# Reading an antibody interface on a bacterial cold-shock domain

The binder, an antibody Fv, covers a face of a bacterial cold-shock domain (CSD) protein where strands display aromatic side chains, bordered by arginine-bearing loops and a short helix.

Target sequence: MAKMTGTVKWFSARRGYGFISDETEKDYFVHFSEIQTEGFRTLKPGQQVTFEAAEDEQGRELAKEVYPEDAVAEEEELGTSEAGL

Starting Fv: VH: QVQLQQPGAELVKPGASVKLSCKASGYTFTDDHMHWVKQRPGRGLEWIGRIIVDLGYIAYNEKFKSKATLTVDKPSSTAYMALSSLTSADSAVYYCARLGFNVLNEKDYWGQGTTLTVSS VL: QAVVTQESALTTSPGETVTLTCRSSTGAVTNGGLFNWVQEKPDHLFTGLIGGTIDRLPGVPARFSGSLIGDKAALTITGGQTEDEAIYFCALEIKEVNVFGGGTKLTVL

A model of the two together, with the target as the first chain:
Amino acid sequence: MAKMTGTVKWFSARRGYGFISDETEKDYFVHFSEIQTEGFRTLKPGQQVTFEAAEDEQGRELAKEVYPEDAVAEEEELGTSEAGL
Amino acid sequence: QVQLQQPGAELVKPGASVKLSCKASGYTFTDDHMHWVKQRPGRGLEWIGRIIVDLGYIAYNEKFKSKATLTVDKPSSTAYMALSSLTSADSAVYYCARLGFNVLNEKDYWGQGTTLTVSS
Amino acid sequence: QAVVTQESALTTSPGETVTLTCRSSTGAVTNGGLFNWVQEKPDHLFTGLIGGTIDRLPGVPARFSGSLIGDKAALTITGGQTEDEAIYFCALEIKEVNVFGGGTKLTVL
């Protein structure tokens, strides 16, 4: 699988998912269980990540093996990371 | 009160298909995920898959990708699992569950299960 | 696919401490896997106990705790009660997939 870089578009800690955009503004779905951090597995809008692109059976884009540059602080994970559009 | 209502039993013939239902109430259906779990006597639990209700994204256990299809009907707050090409190995209790195992680790809720019997 | 292994059965007594273990064939503990614990009481009554390997879910009695011991996830019941007689499943959650163990039947005598 190809390694890519991307920027977190948004992520909801409560729902456990969000989206990462690559350089071409293509969006990739990310589930919290794919986030490779110790502690709280959440992301912030604008956060830089590396990931492996994949597709589900319907051809929808997924991000797997997501490695963020920096871990998100505990208080932010509990309620403030739900930046919508 | 959160409730997940499933039919108690289904009886079907080998080779047929069935669509199992799970009607949710007491929470906003589109805010969560729905999981499906198979239980056979002496075989423990098997996770079948999960659908993200709002977006329709599905993760399947690889063992069930060709057997199960997960869908939702948002207006009726009902999740469905279709099982195809039924055999006696598909006879089991099937649960829907709104599991709380997310970043926040919330309370889980389980349906009472549907007992599926595949018999001539 | 990973295989998740649990003790098939354990026996304890009221007031005693017992530890149930859960091991993945792939060493998932160190690779970011999360172990969740579910209790099944008679008549197919399921209750989530532990999420994210260590976090007790809301409403779960404080005697239940989750931890890591080496390469195994552990569920410890401190001061076990007769109502804790049940089957306990662990589930490994990794890369959007869940894999249940075979379950541990806990008898409280």

All structures and binding effects described here are computed, and none has been measured. Each mutant is compared with the parent, the best design so far. Binder residues are labelled VH or VL and numbered sequentially along each chain; unlabelled residues belong to the target.

## 1. VH R50->Y

With VH R50->Y, predicted affinity falls sharply. The arginine only grazes H31, and the mutant cannot be placed reliably on the target. So light a contact does not explain the loss, though the arginine may support neighbouring binder loops.

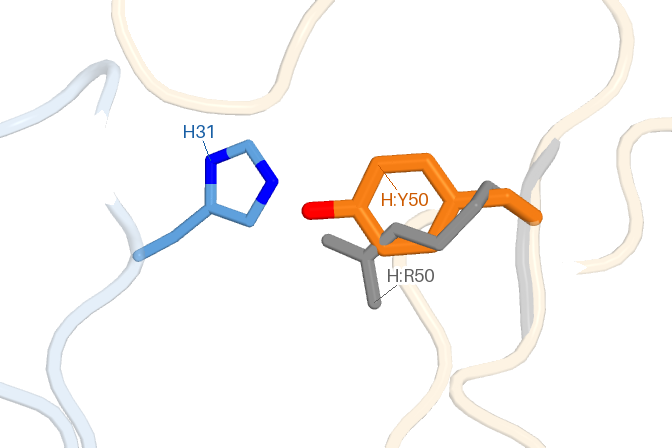
VH R50->Y overlaid on the parent's pose near H31, with the old side chain gray, the new one orange and target residues blue. Here and below, any dashes link polar atoms that lie close in one sampled model; some don't hold up in repeat predictions, and the text doesn't count them.

## 2. VH Y57->F

VH Y57->F leaves predicted affinity about level. Both rings rest against F29, R60 and L62, suggesting that the hydroxyl contributes little. Elsewhere, VH V103 trades A13 and F32 for R14, which VH L104 releases. The tyrosine stays.

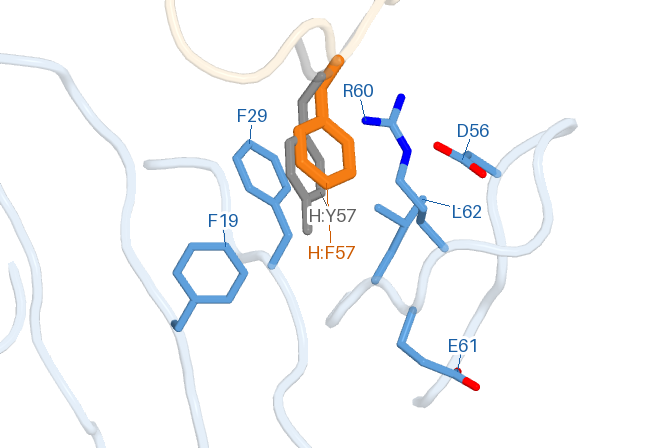
VH Y57->F among F19, F29, R60 and L62.

## 3. VH H33->E

Predicted binding is essentially unchanged by VH H33->E. The histidine's hydrogen bond to the R15 backbone gives way to one between the glutamate and H31. VH N102 gains contact with F32 and VL E96 with E34, but VH V103 leaves A13 and F32. These changes may cancel, and the parent is retained.

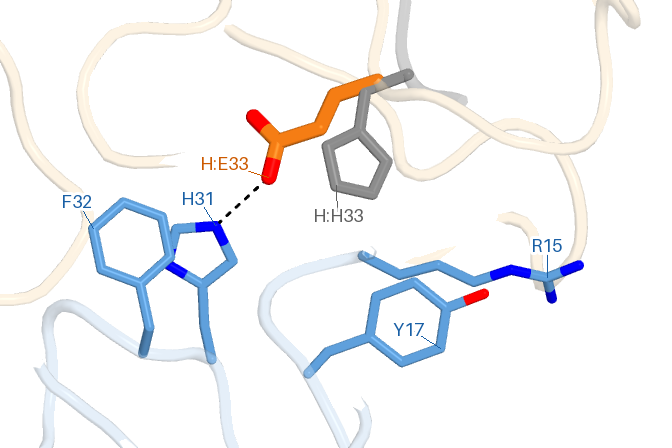
VH H33->E beside R15, Y17, H31 and F32.

## 4. VL G33->E + K95->N

The pair VL G33->E + K95->N is predicted to diminish binding. VL position 33 only brushes R41 with either residue. The asparagine hydrogen-bonds to E34 and E65 but gives up the lysine's salt bridge to E65. Losing positive charge beside these acids is a plausible cost, although the substitutions cannot be judged separately.

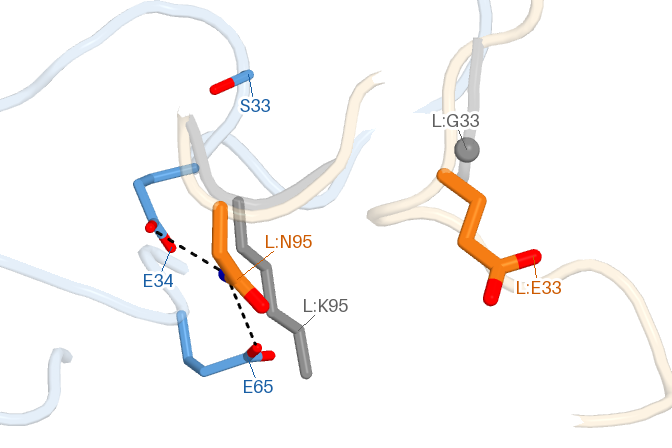
VL G33->E + K95->N, with S33, E34 and E65 drawn.

## 5. VH Y57->H + VL G32->W

Predicted affinity falls steeply for VH Y57->H + VL G32->W. In the parent, the tyrosine covers F29, R60 and L62, and the glycine backbone hydrogen-bonds to R41. The mutant's placement is uncertain. Histidine may be too polar, tryptophan too bulky, or both.

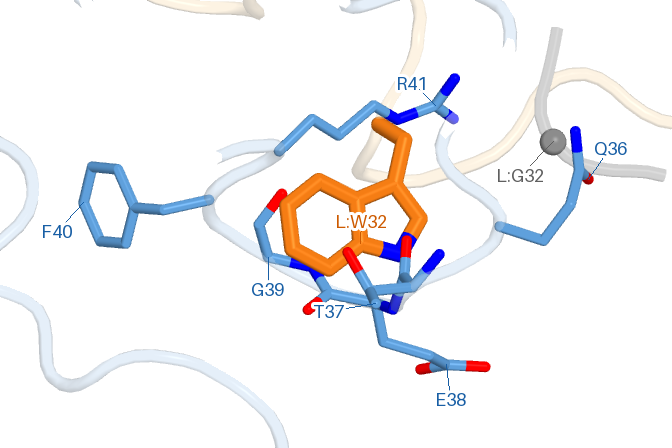
VL G32->W overlaid on the parent's pose near Q36, F40 and R41.

## 6. VL K95->E

VL K95->E is predicted to diminish binding. The lysine lies against E34 and forms a salt bridge with E65, whereas a glutamate would probably repel both. No dependable arrangement emerges for this mutant, but its outcome agrees with mutant 4 in suggesting that positive charge matters here.

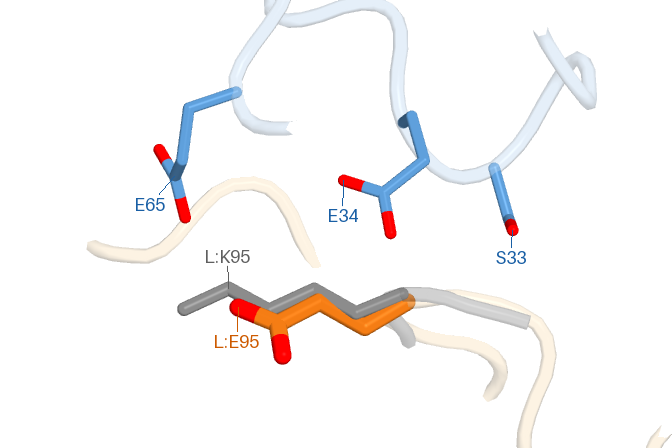
VL K95->E near S33, E34 and E65.

## 7. VH D31->W + VL E96->Y

On making VH D31->W + VL E96->Y, predicted affinity falls. The aspartate pairs with R15 and bonds to R14 through its backbone. The glutamate touches H31 and makes a backbone hydrogen bond to S33, but sits near the like-charged E34. Any relief of that repulsion may be outweighed by the lost salt bridge or added bulk; the modelled complex is too uncertain to say.

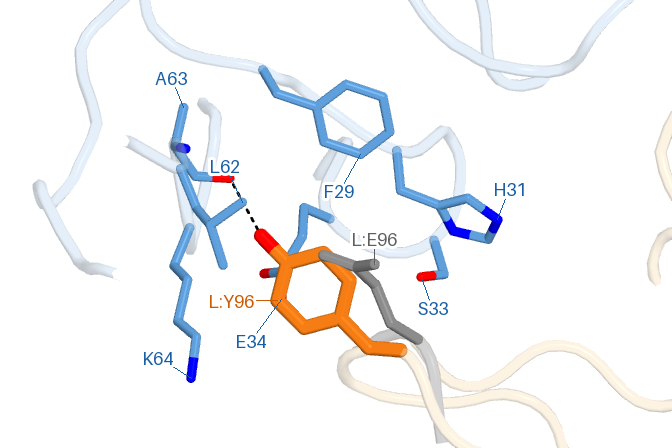
VL E96->Y near H31, S33, E34 and K64.

## 8. VH Y57->T

VH Y57->T is predicted to diminish binding severely, and the mutant has no well-defined position on the target. Short, branched threonine probably cannot span F29, R60 and L62 as tyrosine does. Since phenylalanine is tolerated, the broad ring appears to be the useful feature.

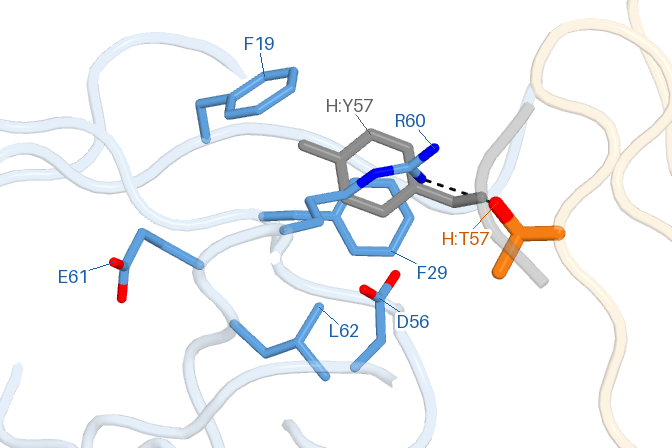
VH Y57->T beside F19, F29, R60 and L62.

## 9. VL E93->L

With VL E93->L, predicted affinity rises. The glutamate lies against F32, and the leucine keeps that contact while also reaching S33. A hydrocarbon side chain probably suits the phenyl ring better than a carboxylate, which is costly to remove from water. This mutant becomes the parent.

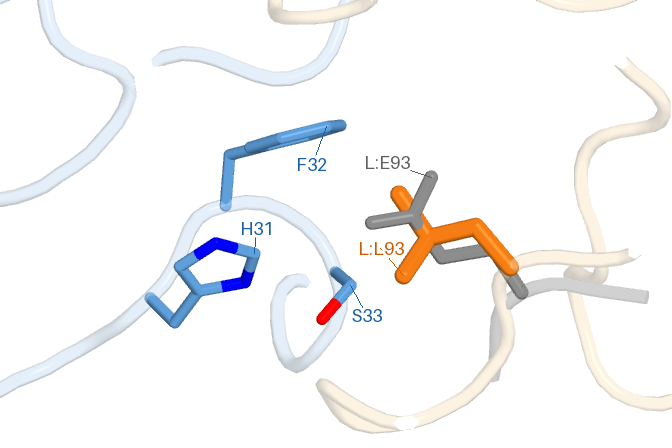
VL E93->L next to H31, F32 and S33.

## 10. VL G32->D

Predicted affinity falls with VL G32->D. The aspartate lies against R41 and forms a salt bridge with it, replacing the glycine's backbone hydrogen bond. VL K95 also trades close packing with E34 for a salt bridge. The new charge pairs do not explain the decline; perhaps the loop needs glycine's flexibility or the original backbone bond.

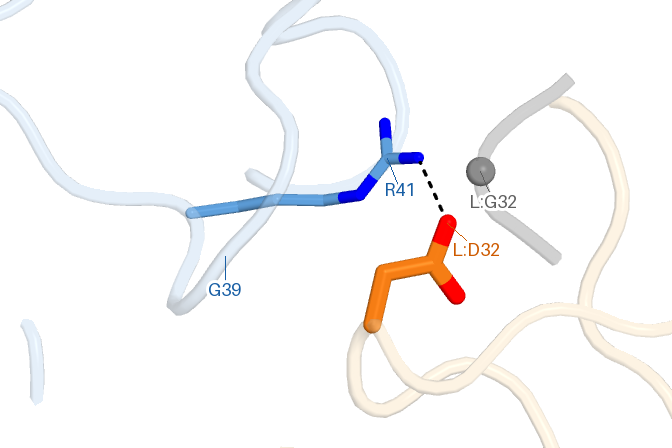
VL G32->D near G39 and R41, with the parent overlaid on the mutant's pose.

## 11. VH L55->F + Y57->L

Together, VH L55->F + Y57->L are predicted to diminish binding. At VH 55, phenylalanine retains Y17, F19 and the backbone bond to R60 but loses F29. At VH 57, leucine retains F29 and R60 but loses L62. Both positions remain hydrophobic, so shape probably matters too, though either substitution could be responsible.

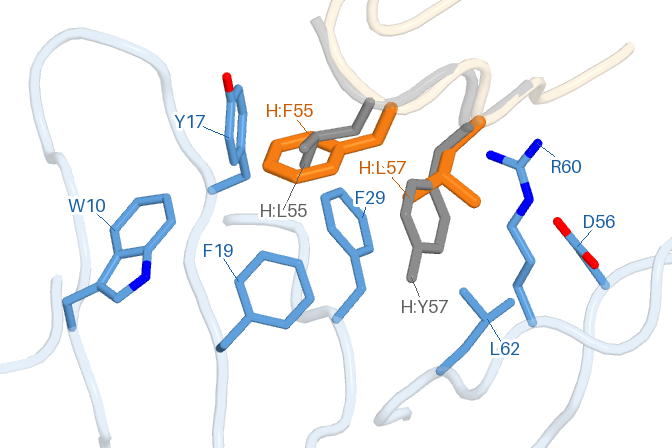
VH L55->F + Y57->L among Y17, F19, F29, R60 and L62.

## 12. VL L93->R

VL L93->R brings a large fall in predicted affinity. The leucine fits against F32 and S33, whereas the arginine mutant cannot be positioned with any certainty. Leucine outperforms residues of both charges here, which suggests a preference for a nonpolar side chain of moderate size.

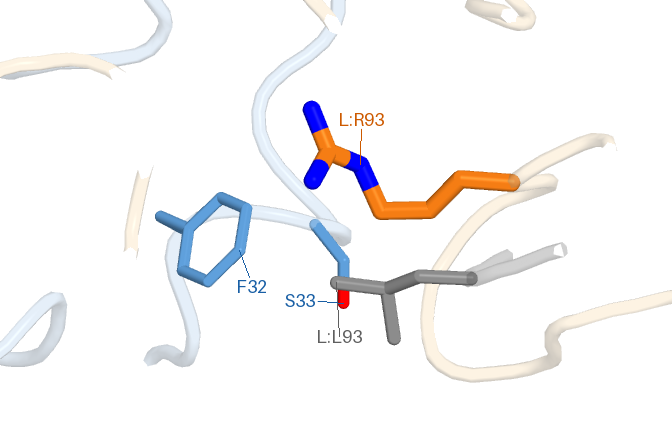
VL L93->R beside F32 and S33.

## 13. VH L55->Q

VH L55->Q is predicted to diminish binding greatly. The leucine nestles among Y17, F19 and F29, and the mutant's binding geometry is unresolved. Glutamine is similar in size, so the likely problem is a polar amide among aromatic rings that offer few hydrogen-bond partners.

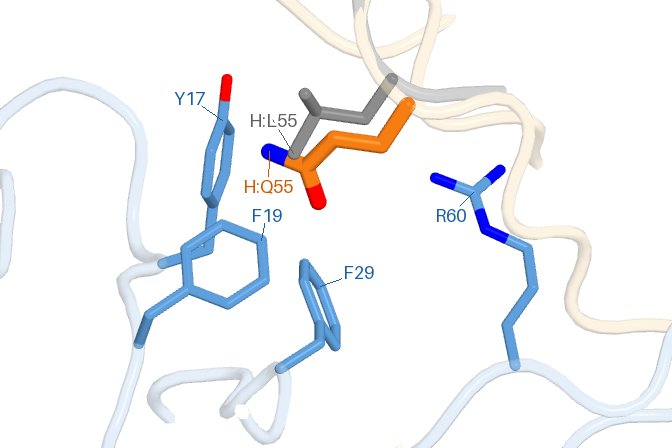
VH L55->Q overlaid on the parent's pose near Y17, F19, F29 and R60.

## 14. VH H33->Y

Predicted affinity holds steady with VH H33->Y. The tyrosine preserves the hydrogen bond to the R15 backbone, adds one to H31 and leans on both residues. However, VL L34 loses contact with R41, which may offset those gains. The parent keeps its histidine.

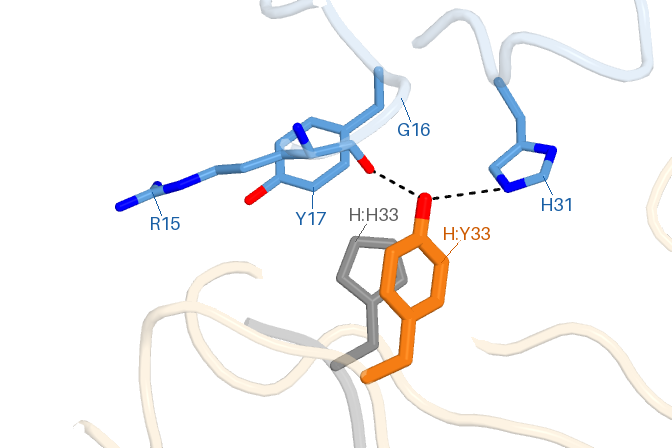
VH H33->Y beside R15, G16, Y17 and H31.

## 15. VH V103->P

VH V103->P makes no appreciable difference to predicted binding. Proline keeps the valine's contacts with A13, F32 and F40 and also touches G16. Either compact, nonpolar residue appears to serve, and the valine is retained.

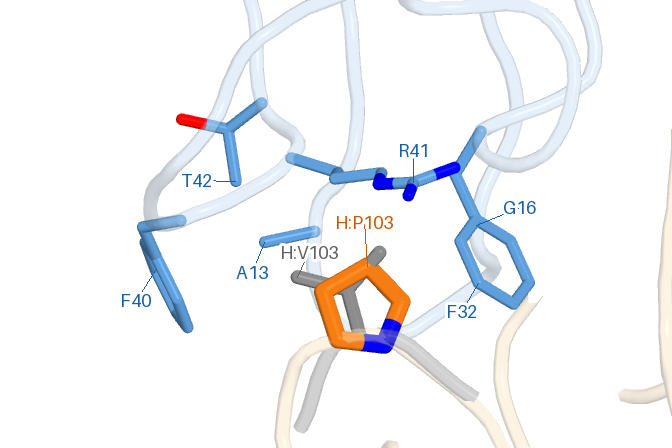
VH V103->P among A13, G16, F32 and F40.

## 16. VH H33->E

On the current parent, VH H33->E is predicted to boost binding. As in mutant 3, a hydrogen bond to H31 replaces the one to the R15 backbone, and VH N102 gains F32. This time VH V103 keeps its contacts. The two backgrounds differ only by VL E93->L, so removing that acid may make a new one easier to accommodate. This mutant becomes the parent.

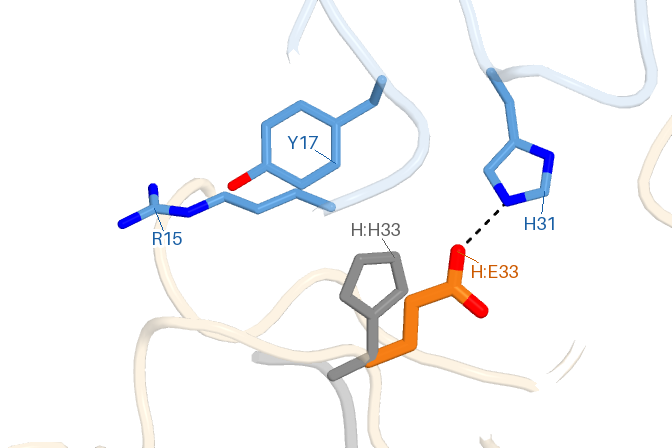
VH H33->E near R15, Y17 and H31.

## 17. VH L104->F + VL N98->V

Predicted affinity rises with VH L104->F + VL N98->V. The leucine touches A13 and R14, whereas the phenylalanine meets F40, and VH N102 gains a hydrogen bond to the A13 backbone. R14 loses its salt bridges to VH D32 and VH E106, but also its unfavorable proximity to VH R98.

VL position 98 has no persistent target contact before or after. The aromatic pairing is an appealing explanation, but an indirect effect of the valine cannot be excluded. Both substitutions are kept.

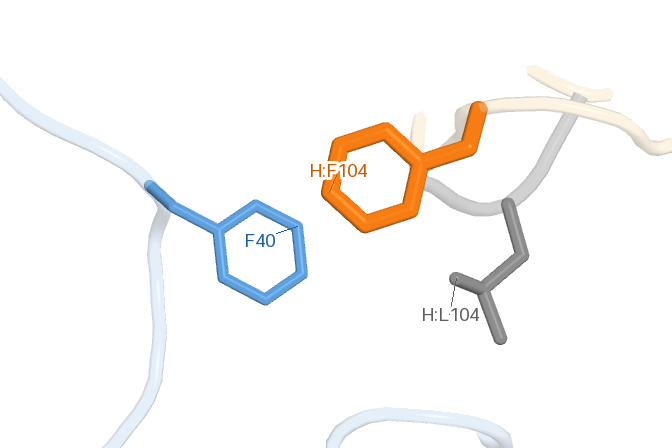
VH L104->F beside F40, with the parent overlaid on the mutant's pose.

## What the target asks of a binder

The best design is mutant 17, which carries VH H33->E + L104->F and VL E93->L + N98->V. Its predicted affinity is far above that of the starting Fv, and its interface is modelled with confidence.

Final Fv: VH: QVQLQQPGAELVKPGASVKLSCKASGYTFTDDEMHWVKQRPGRGLEWIGRIIVDLGYIAYNEKFKSKATLTVDKPSSTAYMALSSLTSADSAVYYCARLGFNVFNEKDYWGQGTTLTVSS VL: QAVVTQESALTTSPGETVTLTCRSSTGAVTNGGLFNWVQEKPDHLFTGLIGGTIDRLPGVPARFSGSLIGDKAALTITGGQTEDEAIYFCALLIKEVVVFGGGTKLTVL

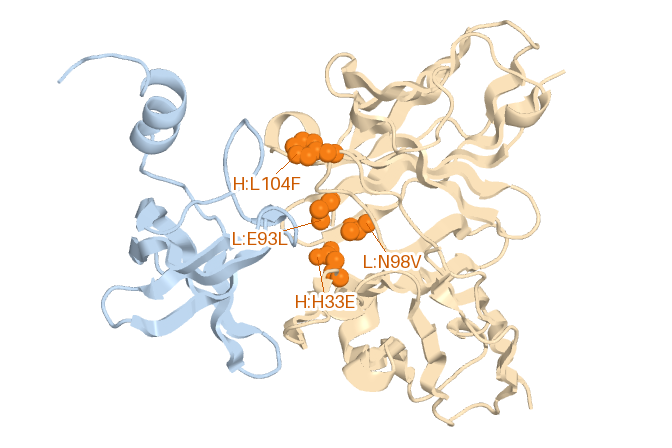
The final complex, with the target pale blue, the binder pale orange and side chains that differ from the start as orange spheres.

The predictions favor close nonpolar cover for the target's aromatic residues. VH I52, VH L55 and VH Y57 together cover Y17, F19 and F29, with leucine preferred at VH 55 and tyrosine or phenylalanine at VH 57. F32 is best served by leucine at VL 93. VH F104 meets F40, although its benefit is seen only alongside VL V98.

Around these contacts, the favored design places VH D31 and VH D54 against R15, VL K95 against E65, and VH E33 against H31, the last helping only once VL L93 is present. It also retains VH R50 and the glycine at VL 32, whose backbone bonds to R41.

The predictions argue against a polar residue at VH 55, a small one at VH 57, charge at VL 93 and an acid at VL 95. They also caution against adding salt bridges for their own sake: one mutant gains a bridge to R41 and fares worse, while the best design gives up those to R14.